The target was a pyrroline-5-carboxylate reductase catalytic N-terminal domain-containing protein from Nitrososphaerota: MIGERFIAILGGTAGLGRALALRLTKAGRRVIIGSRDAERAARVAEEVNRIIGGVFAVGDLNEASAAKADLVFFAVPFPGLFQLAKNVKHVMKTGSIAVSCVVPLESDLGGGPEYLEPSSGSAAEALQAILGDGVKVVSALTYIPANALEDLDSPVDCDVVVCGEKEASREVMEVLSLIKGVRPLYAGGLKYSRITERLTVLLIRLNRQYNSDRVGVRFTYI

The starting binder was a nanobody: QVQLVESGGGLVQAGGSLRLSCAASGYTSDITVMGWFRQAPGKEREGVAAMDLVMGYTLYADSVKGRFTISRDKGKNTVYLQMDSLKPEDTATYYCAAVTLKDDHNKFVHWGQGTQVTVSS

Co-folded model of the target and the binder:
């Protein structure tokens, strides 16, 4: 019987999701890597375990992964968010926390790195509406440089602004503090994800302007 | 295997309106988002509006918010762009786009041929 609690990372086989899995397992947390393809999820989990040198990760379908965790990261591109949320809403545990890492960018539809404002105000707010009152949505990691997360030998030089219900946000911030170099900062309710999702656009533009692949943010005098 | 056919472009006076439509055909069951882009001569292609086909959320670029409305025929893979209060700077070729997902992370973007919108002052 598994008595340990998993952190689920939906869309955890690539990009931000895979990088997050590496960082959390490096910090000693157990993760379940979710995918539309269970075999890919298992292969990525085996790779993560090999890199970390332990048995911290397992892989499964997104729905099964979401059902097994109290903390569930949504780490998919925007075009996949709504189907994923619809698929998992009925299997997520009441009282669990969903973390929206999603940003609605034109680049998701083949364009440049500009924000497309959803009718909900933000992607995180849309996720909250779909999942309903039984699950608290927190916005985090929307602008964090995934390349810096993947570089396990270095601290991540980036503050992470967290928005959502205060107690759920505190739990998310405790987990994010396990990532070396990350300082989580609480900025208020979920509506502020409208700002933090847009911050991604600024950092993408700075990456291009200065030929970087890991521009981060630090807030001073805090 | 997804084909997109735009219609409804044309010449209109500033302050006028046009309605664009885009019909998707072929293998359409995996389309998650449809939307509109535009490109004026000498400029980069920019997003205009999009709609999530799963839950119906709409998305808009700042430059058109309040003036343009994206909508769809329920049960069909046809989206519309109602363009009101048109300005000369809205002059562009308008392209329909549809997004399908290969897996959790890889997307394919399908493009239509484009339809010209010209707004005279």
């Amino acid at each position: 019987m598994i008595g340990e609690r998993f952190i689920a990372i939906l869309g955890g086989t690539a990009g931000l999701g895979r990088a997050l899995a590496l960082r959390l397992t490096k910090a000693g947390r157990r993760v379940i890597i979710g995918s539309r393809d269970a075999e890919r999820a298992a292969r990525v989990a085996e790779e993560v375990n090999r890199i970390i040198g332990g048995v911290f990760a397992v892989g499964d379908l997104n729905e099964a992964s979401a059902a097994k965790a109290d903390l569930v990261f949504f780490a998919v591109p925007f075009p996949g968010l709504f189907q994923l949320a619809k698929n998992v809403k009925h299997v997520m545990k009441t009282g669990s926390i969903a973390v929206s890492c999603v940003v609605p960018l034109e680049s998701d539809l083949g364009g440049g790195p500009e924000y497309l404002e959803p009718s909900s105000g933000s992607a995180a707010e849309a996720l909250q509406a779909i999942l309903g009152d039984g699950v608290k949505v927190v916005s985090a990691l929307t602008y964090i440089p995934a390349n810096a997360l993947e570089d396990l030998d270095s601290p991540v030089d980036c503050d992470v602004v967290v928005c959502g219900e205060k107690e759920a946000s505190r739990e998310v911030m405790e987990v994010l503090s396990l990532i070396k170099g990350v300082r989580p900062l609480y900025a208020g309710g979920l509506k502020y994800s409208r700002i933090t999702e847009r911050l991604t656009v600024l950092l993408i533009r700075l990456n291009r302007q200065y030929n970087s692949d890991r521009v981060g943010v630090r807030f001073t005098y805090i | 295997q997804v084909q997109l056919v735009e219609s409804g472009g044309g010449l209109v006076q500033a302050g006028g309106s046009l309605r664009l439509s885009c019909a998707a055909s072929g293998y359409t069951s995996d389309i998650t988002v449809m939307g509109w882009f535009r490109q004026a001569p000498g400029k980069e292609r920019e997003g205009v509006a999009a709609m999530d086909l799963v839950m119906g959320y709409t998305l808009y670029a700042d430059s058109v918010k309040g003036r343009f409305t994206i909508s769809r025929d329920k049960g069909k893979n046809t989206v519309y762009l109602q363009m009101d209060s048109l300005k000369p700077e809205d002059t562009a070729t308008y392209y329909c786009a549809a997004v399908t997902l290969k897996d959790d992370h890889n997307k394919f973007v399908h493009w239509g041929q484009g339809t010209q919108v010209t707004v005279s002052s």

The site centred on a hydrophobic stretch of the target around F78, P79, F82 and L109. On one side, the binder's CDR2 and adjoining framework made backbone hydrogen bonds with target E117 and S119. On the other, CDR3 reached a polar patch around target G11, S35 and R36.

All structures and binding outcomes here were computed, not measured. Numbering is sequential along each chain and follows no antibody scheme. Each round edited the best design so far, the incumbent.

## Round 1: M55F, Y57F

The CDR2 pair M55F and Y57F outperformed the starting design in predicted binding and became the incumbent. Position 55 still touched target F82, K86 and I130, and position 57 target F82, S120, A126 and I130. Plain aromatic rings probably suited this largely hydrophobic surface, though neither edit was tested alone.

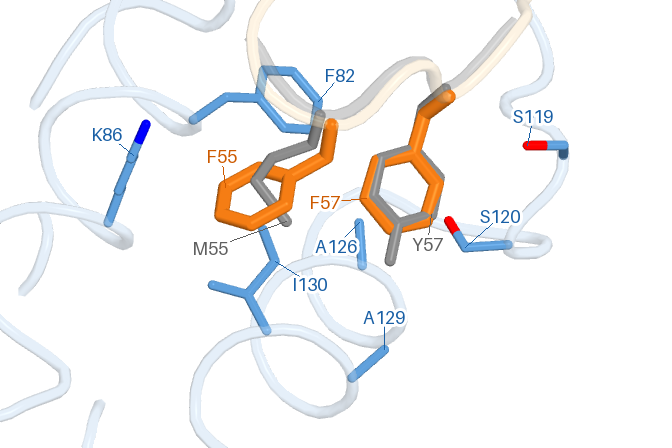
M55F and Y57F, old side chains gray and new ones orange, with target F82, K86, A126 and I130 in blue. In every panel, a dashed line is a polar contact in that particular model; only those that persist from model to model count as bonds in the text.

## Round 2: V109T

V109T in CDR3 left the incumbent the better predicted binder by far. The valine had rested against target L109, and the variant could not be placed reliably. Trading a methyl for a hydroxyl may have weakened that hydrophobic contact in this background.

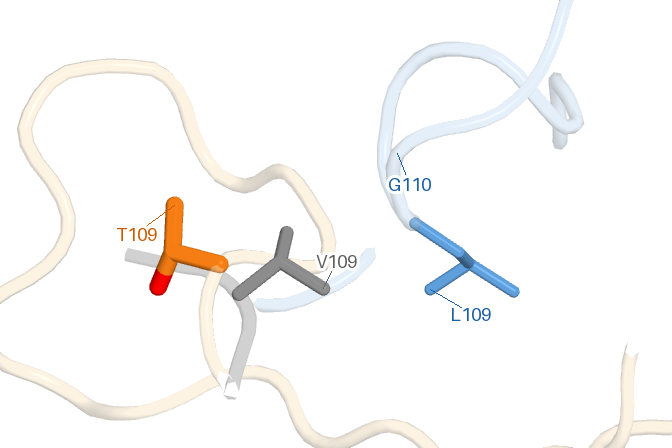
V109T overlaid on the earlier pose, beside target L109 and G110.

## Round 3: V54K

V54K in CDR2 brought a large loss of predicted affinity. Valine had touched target F82, Q83 and K86. Lysine kept the first two and hydrogen-bonded to Q83, but lost K86, perhaps through repulsion between the positive charges.

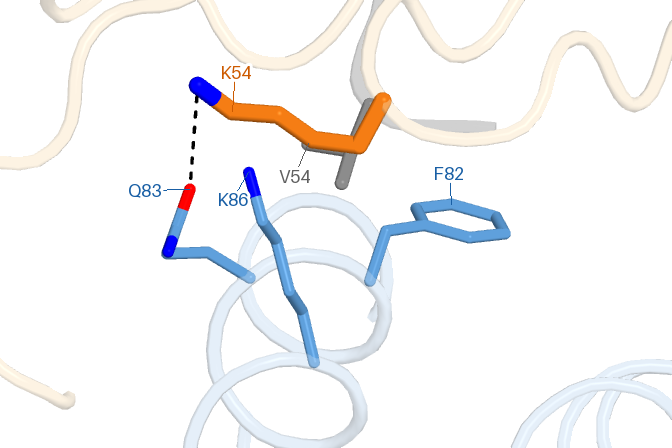
V54K with target F82, Q83 and K86.

## Round 4: D52R, A97S, L101Y

With D52R in CDR2 and A97S and L101Y in CDR3, modelled binding was much weaker. Binder D52 had lain against target F82, A97 had grazed target L109, and the L101 backbone had bonded to target R36. No dependable pose emerged, so the cause stayed unresolved.

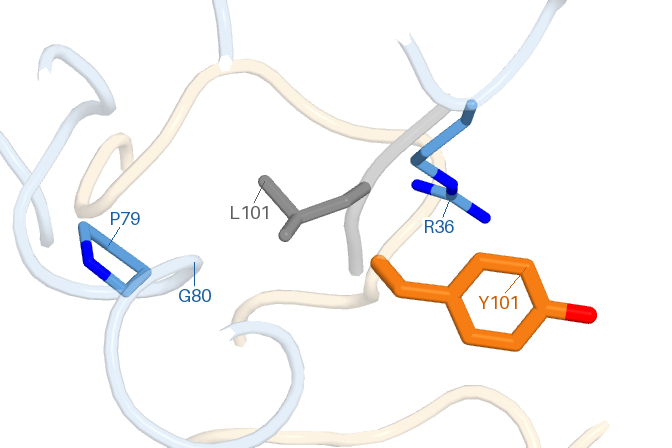
L101Y overlaid on the earlier pose, near target R36, P79 and G80.

## Round 5: A97L, D103W, H105W

The CDR3 set A97L, D103W and H105W roughly matched the incumbent in predicted binding and was not kept. Position 97 still only grazed target L109, while W103 gave up a salt bridge to target R40. W105 traded a hydrogen bond to target G11 for broader packing that included target V76, P77 and L84. Added burial may have offset the lost polar contacts.

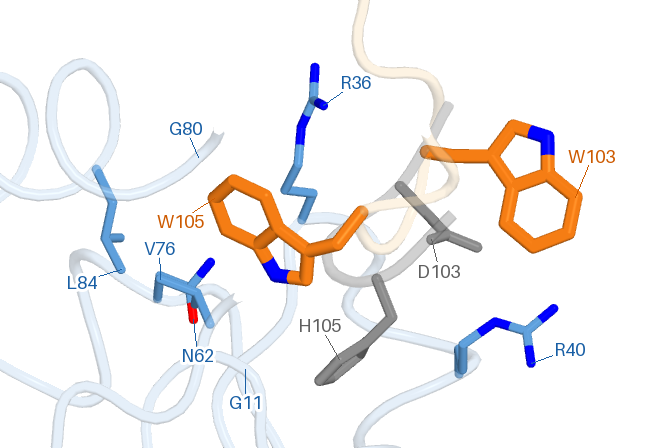
D103W and H105W with target G11, R36, R40, V76 and L84.

## Round 6: L59P

After L59P in CDR2, the incumbent remained far ahead in predicted binding. Leucine had covered target F78, L116, E117 and P118, and the variant found no convincing pose. Proline probably shortened that reach and distorted the neighbouring backbone pairing.

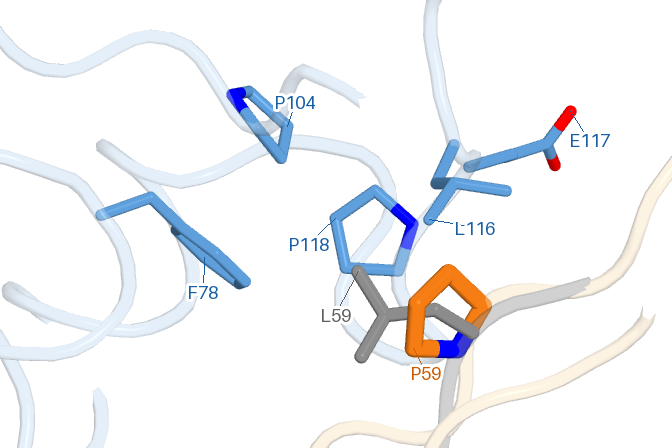
L59P overlaid on the earlier pose, with target F78, L116, E117 and P118.

## Round 7: D104Q

D104Q in CDR3 caused a steep drop in predicted affinity. Aspartate had hydrogen-bonded to target S35, N62 and the backbone of R36. The variant's placement was uncertain, but a longer, neutral side chain plausibly fitted this network poorly.

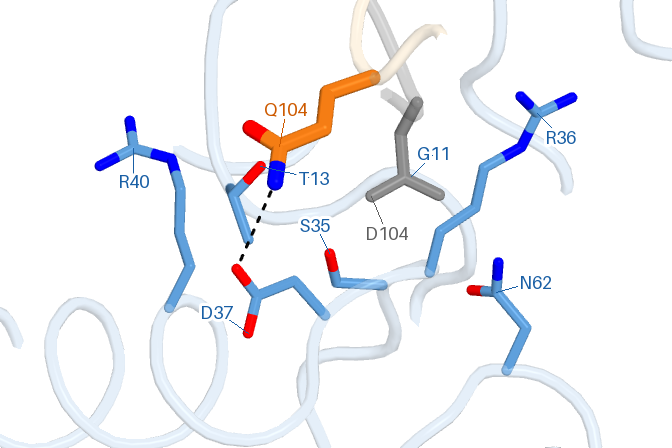
D104Q with target G11, S35, R36 and N62.

## Round 8: A50S

With A50S in CDR2, computed binding was much weaker. Alanine had only brushed target L109, and serine brushed target L109 and L116. Some CDR3 contacts also shifted, but the contacts did not explain so large a loss.

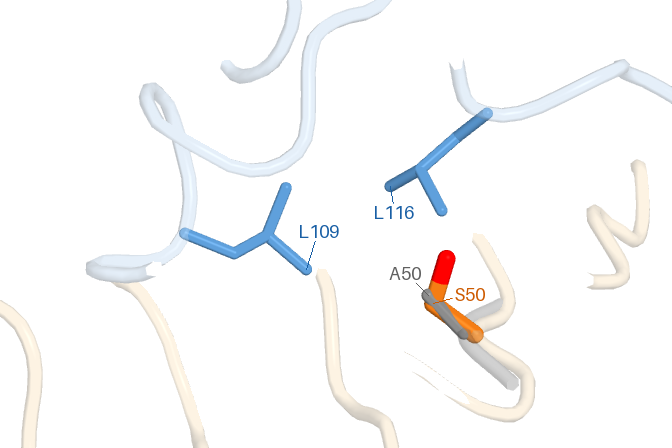
A50S with target L109 and L116.

## Round 9: T58F

T58F in CDR2 fell far short of the incumbent in predicted binding. Threonine had held target S119 through backbone hydrogen bonds, and the variant had no trustworthy pose. A bulky ring may have disturbed the local geometry those bonds needed.

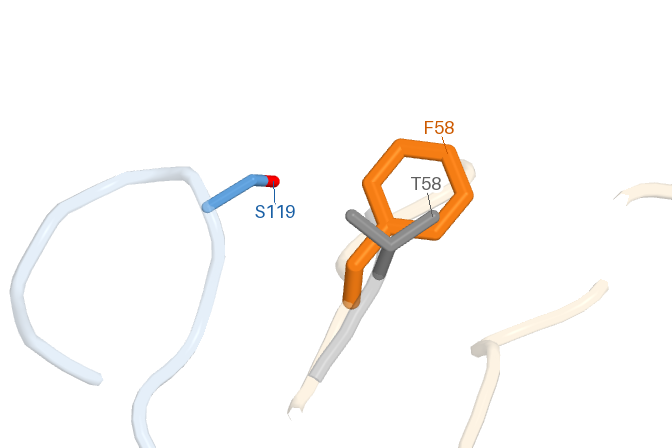
T58F overlaid on the earlier pose, beside target S119.

## Round 10: V33D, L59V

V33D in CDR1 with L59V in CDR2 left the incumbent much the stronger predicted binder. Binder V33 had sat against target P79 and L109, and L59 against the target F78 patch. The variant could not be positioned with confidence. Burying a charge, shortening the leucine or both could have been responsible.

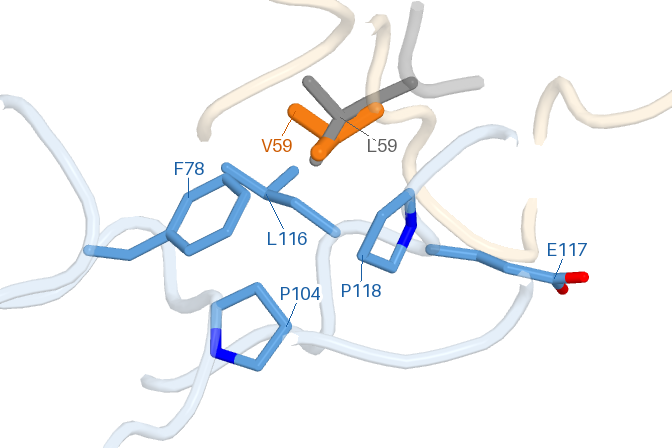
L59V with target F78, L116, E117 and P118.

## Round 11: V54I

V54I gave a gain in predicted affinity and joined F55 and F57 in the incumbent. Isoleucine met the same target residues as valine, F82, Q83 and K86, and its extra carbon probably filled the space better. Elsewhere, binder K107 lost its salt bridge to target D108, suggesting that this pairing was dispensable.

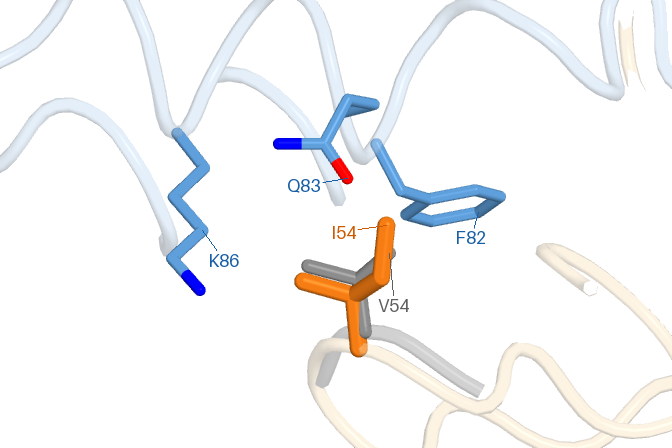
V54I with target F82, Q83 and K86.

## Round 12: D52M, I54Y, L59W

With D52M, I54Y and L59W in CDR2, predicted binding was far weaker. The pose changed: position 52 moved from target F82 to F78, P79 and L109, and position 59 left its patch for target E106 and L109 through G111. Binder Y54 kept target F82 and bonded to Q83. The combined bulk perhaps no longer fitted the original arrangement.

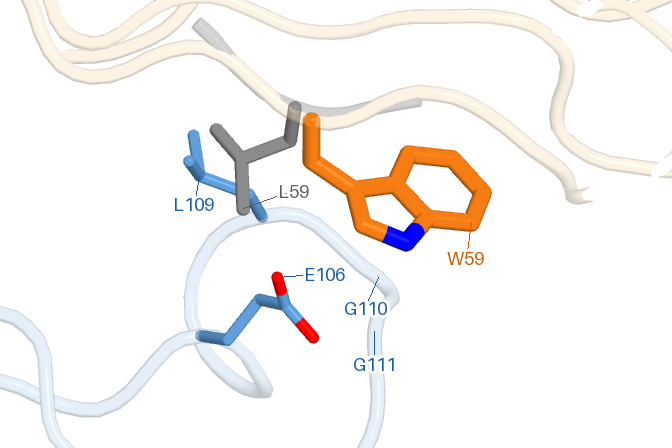
L59W with target E106, L109, G110 and G111, the old binder overlaid on the new pose.

## Round 13: V33F, L101M

V33F and L101M came out about level with the incumbent in predicted binding and were not carried forward. Binder F33 added target F78 and F82 to its contacts, while M101 kept target P79 and G80 and gained a backbone bond to R36. Binder Y60 lost its backbone bond to target E117, possibly cancelling those gains.

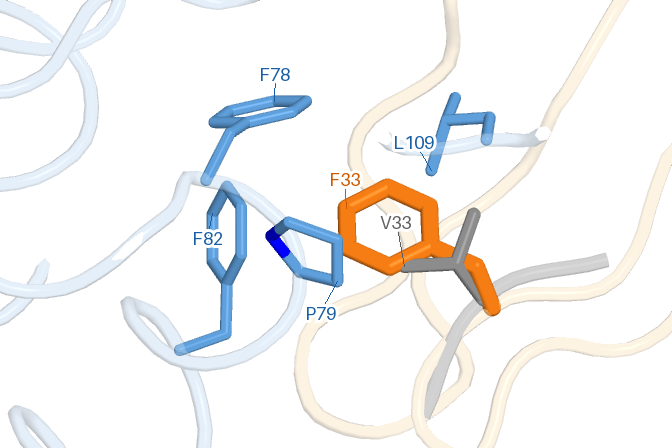
V33F with target F78, P79, F82 and L109.

## Round 14: T32I, V33Y, D52Q

Against T32I, V33Y and D52Q, the incumbent was predicted to bind far better. In CDR1, I32 replaced a hydrogen bond to target P79 with packing, and Y33 added target F78. Q52 stayed on target F82. Binder I54 and V99 lost target F82 and P79 respectively, which suggested crowding.

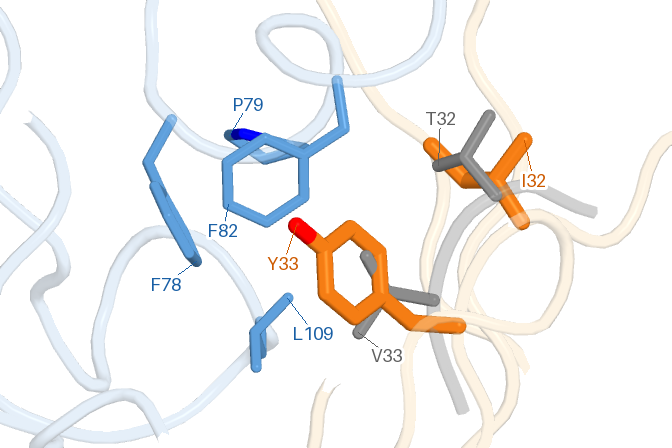
T32I and V33Y with target F78, P79, F82 and L109.

## Round 15: V33I, D52G, T58P

V33I, D52G and T58P produced a large loss of predicted affinity. No reliable pose remained. Glycine removed the side chain that had met target F82, and proline lacks the amide hydrogen that pairing with target S119 may have required. The effect of I33 beside target P79 could not be separated out.

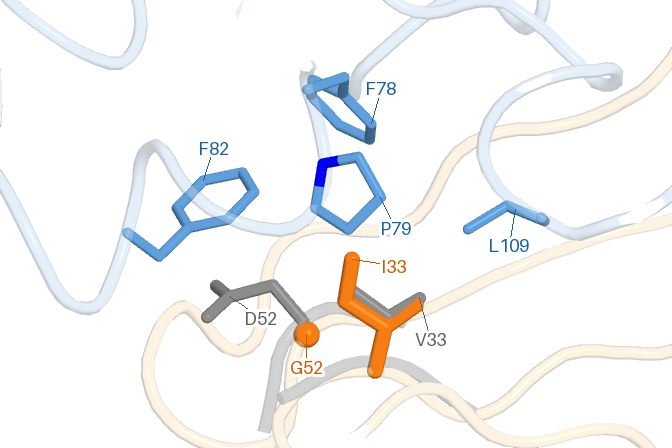
V33I and D52G overlaid on the earlier pose, with target P79, F82 and L109.

## Round 16: L59Y

With L59Y alone, modelled binding was much weaker. Tyrosine retained target F78, L116, E117 and P118, but binder Y60 lost its backbone bond to target E117, and binder K65 its packing there. The larger ring may have pushed this edge apart.

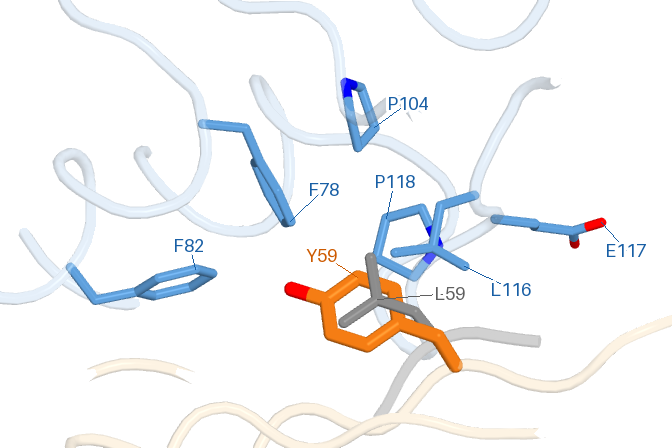
L59Y with target F78, L116, E117 and P118.

## Round 17: T32V, F108D, V109T

T32V in CDR1 with F108D and V109T in CDR3 outperformed the incumbent in predicted binding and replaced it. V32 gave up the hydrogen bond to target P79, and binder position 108 made no lasting contact before or after. Binder T109 kept its packing against target L109 and added a hydrogen bond to that residue's backbone. V109T alone had fared very badly in round 2, so its effect apparently depended on the accompanying edits or on I54.

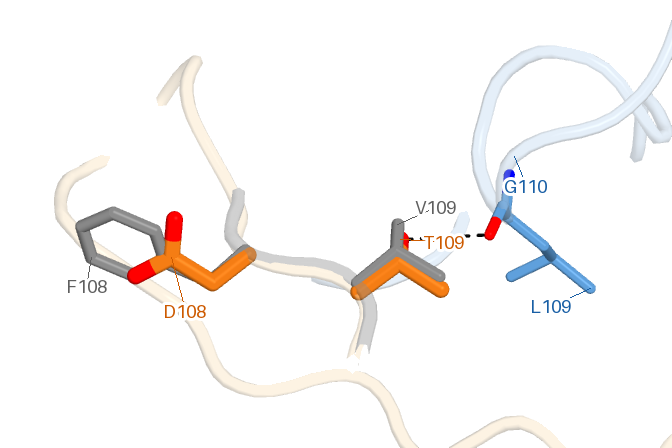
F108D and V109T with target L109 and G110.

## The resulting design

The best design carried T32V, V54I, M55F, Y57F, F108D and V109T. Its interface was modelled with confidence, and it was predicted to bind far better than the start.

Its sequence was: QVQLVESGGGLVQAGGSLRLSCAASGYTSDIVVMGWFRQAPGKEREGVAAMDLIFGFTLYADSVKGRFTISRDKGKNTVYLQMDSLKPEDTATYYCAAVTLKDDHNKDTHWGQGTQVTVSS

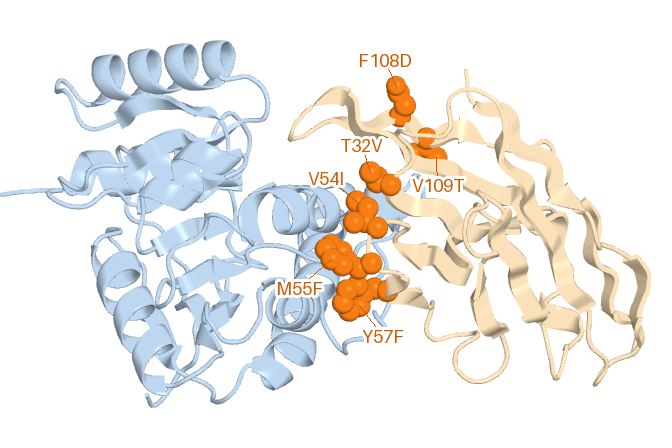
The final complex, target pale blue and binder pale orange, with side chains that differ from the start as orange spheres.

## What this target wants

The predictions favored hydrophobic side chains against the target's F82 face: isoleucine at binder position 54 and the phenylalanine pair at 55 and 57. They favored keeping leucine at 59, between the backbone bonds from binder T58 and Y60 to target S119 and E117, and aspartate at 104 for the target's polar patch. Nonpolar binder residues at 33 and 99 covered target P79 and L109. Threonine at binder 109 was favored only in the design that also carried V32, I54 and D108.

Binder positions 103 and 105 tolerated a joint change without predicted gain. The edits to avoid, by these predictions, were lysine at 54, serine at 50, phenylalanine at 58, glutamine at 104, and proline or tyrosine at 59. Every combination that replaced binder D52 or L59 also did poorly, although D52 was never changed alone.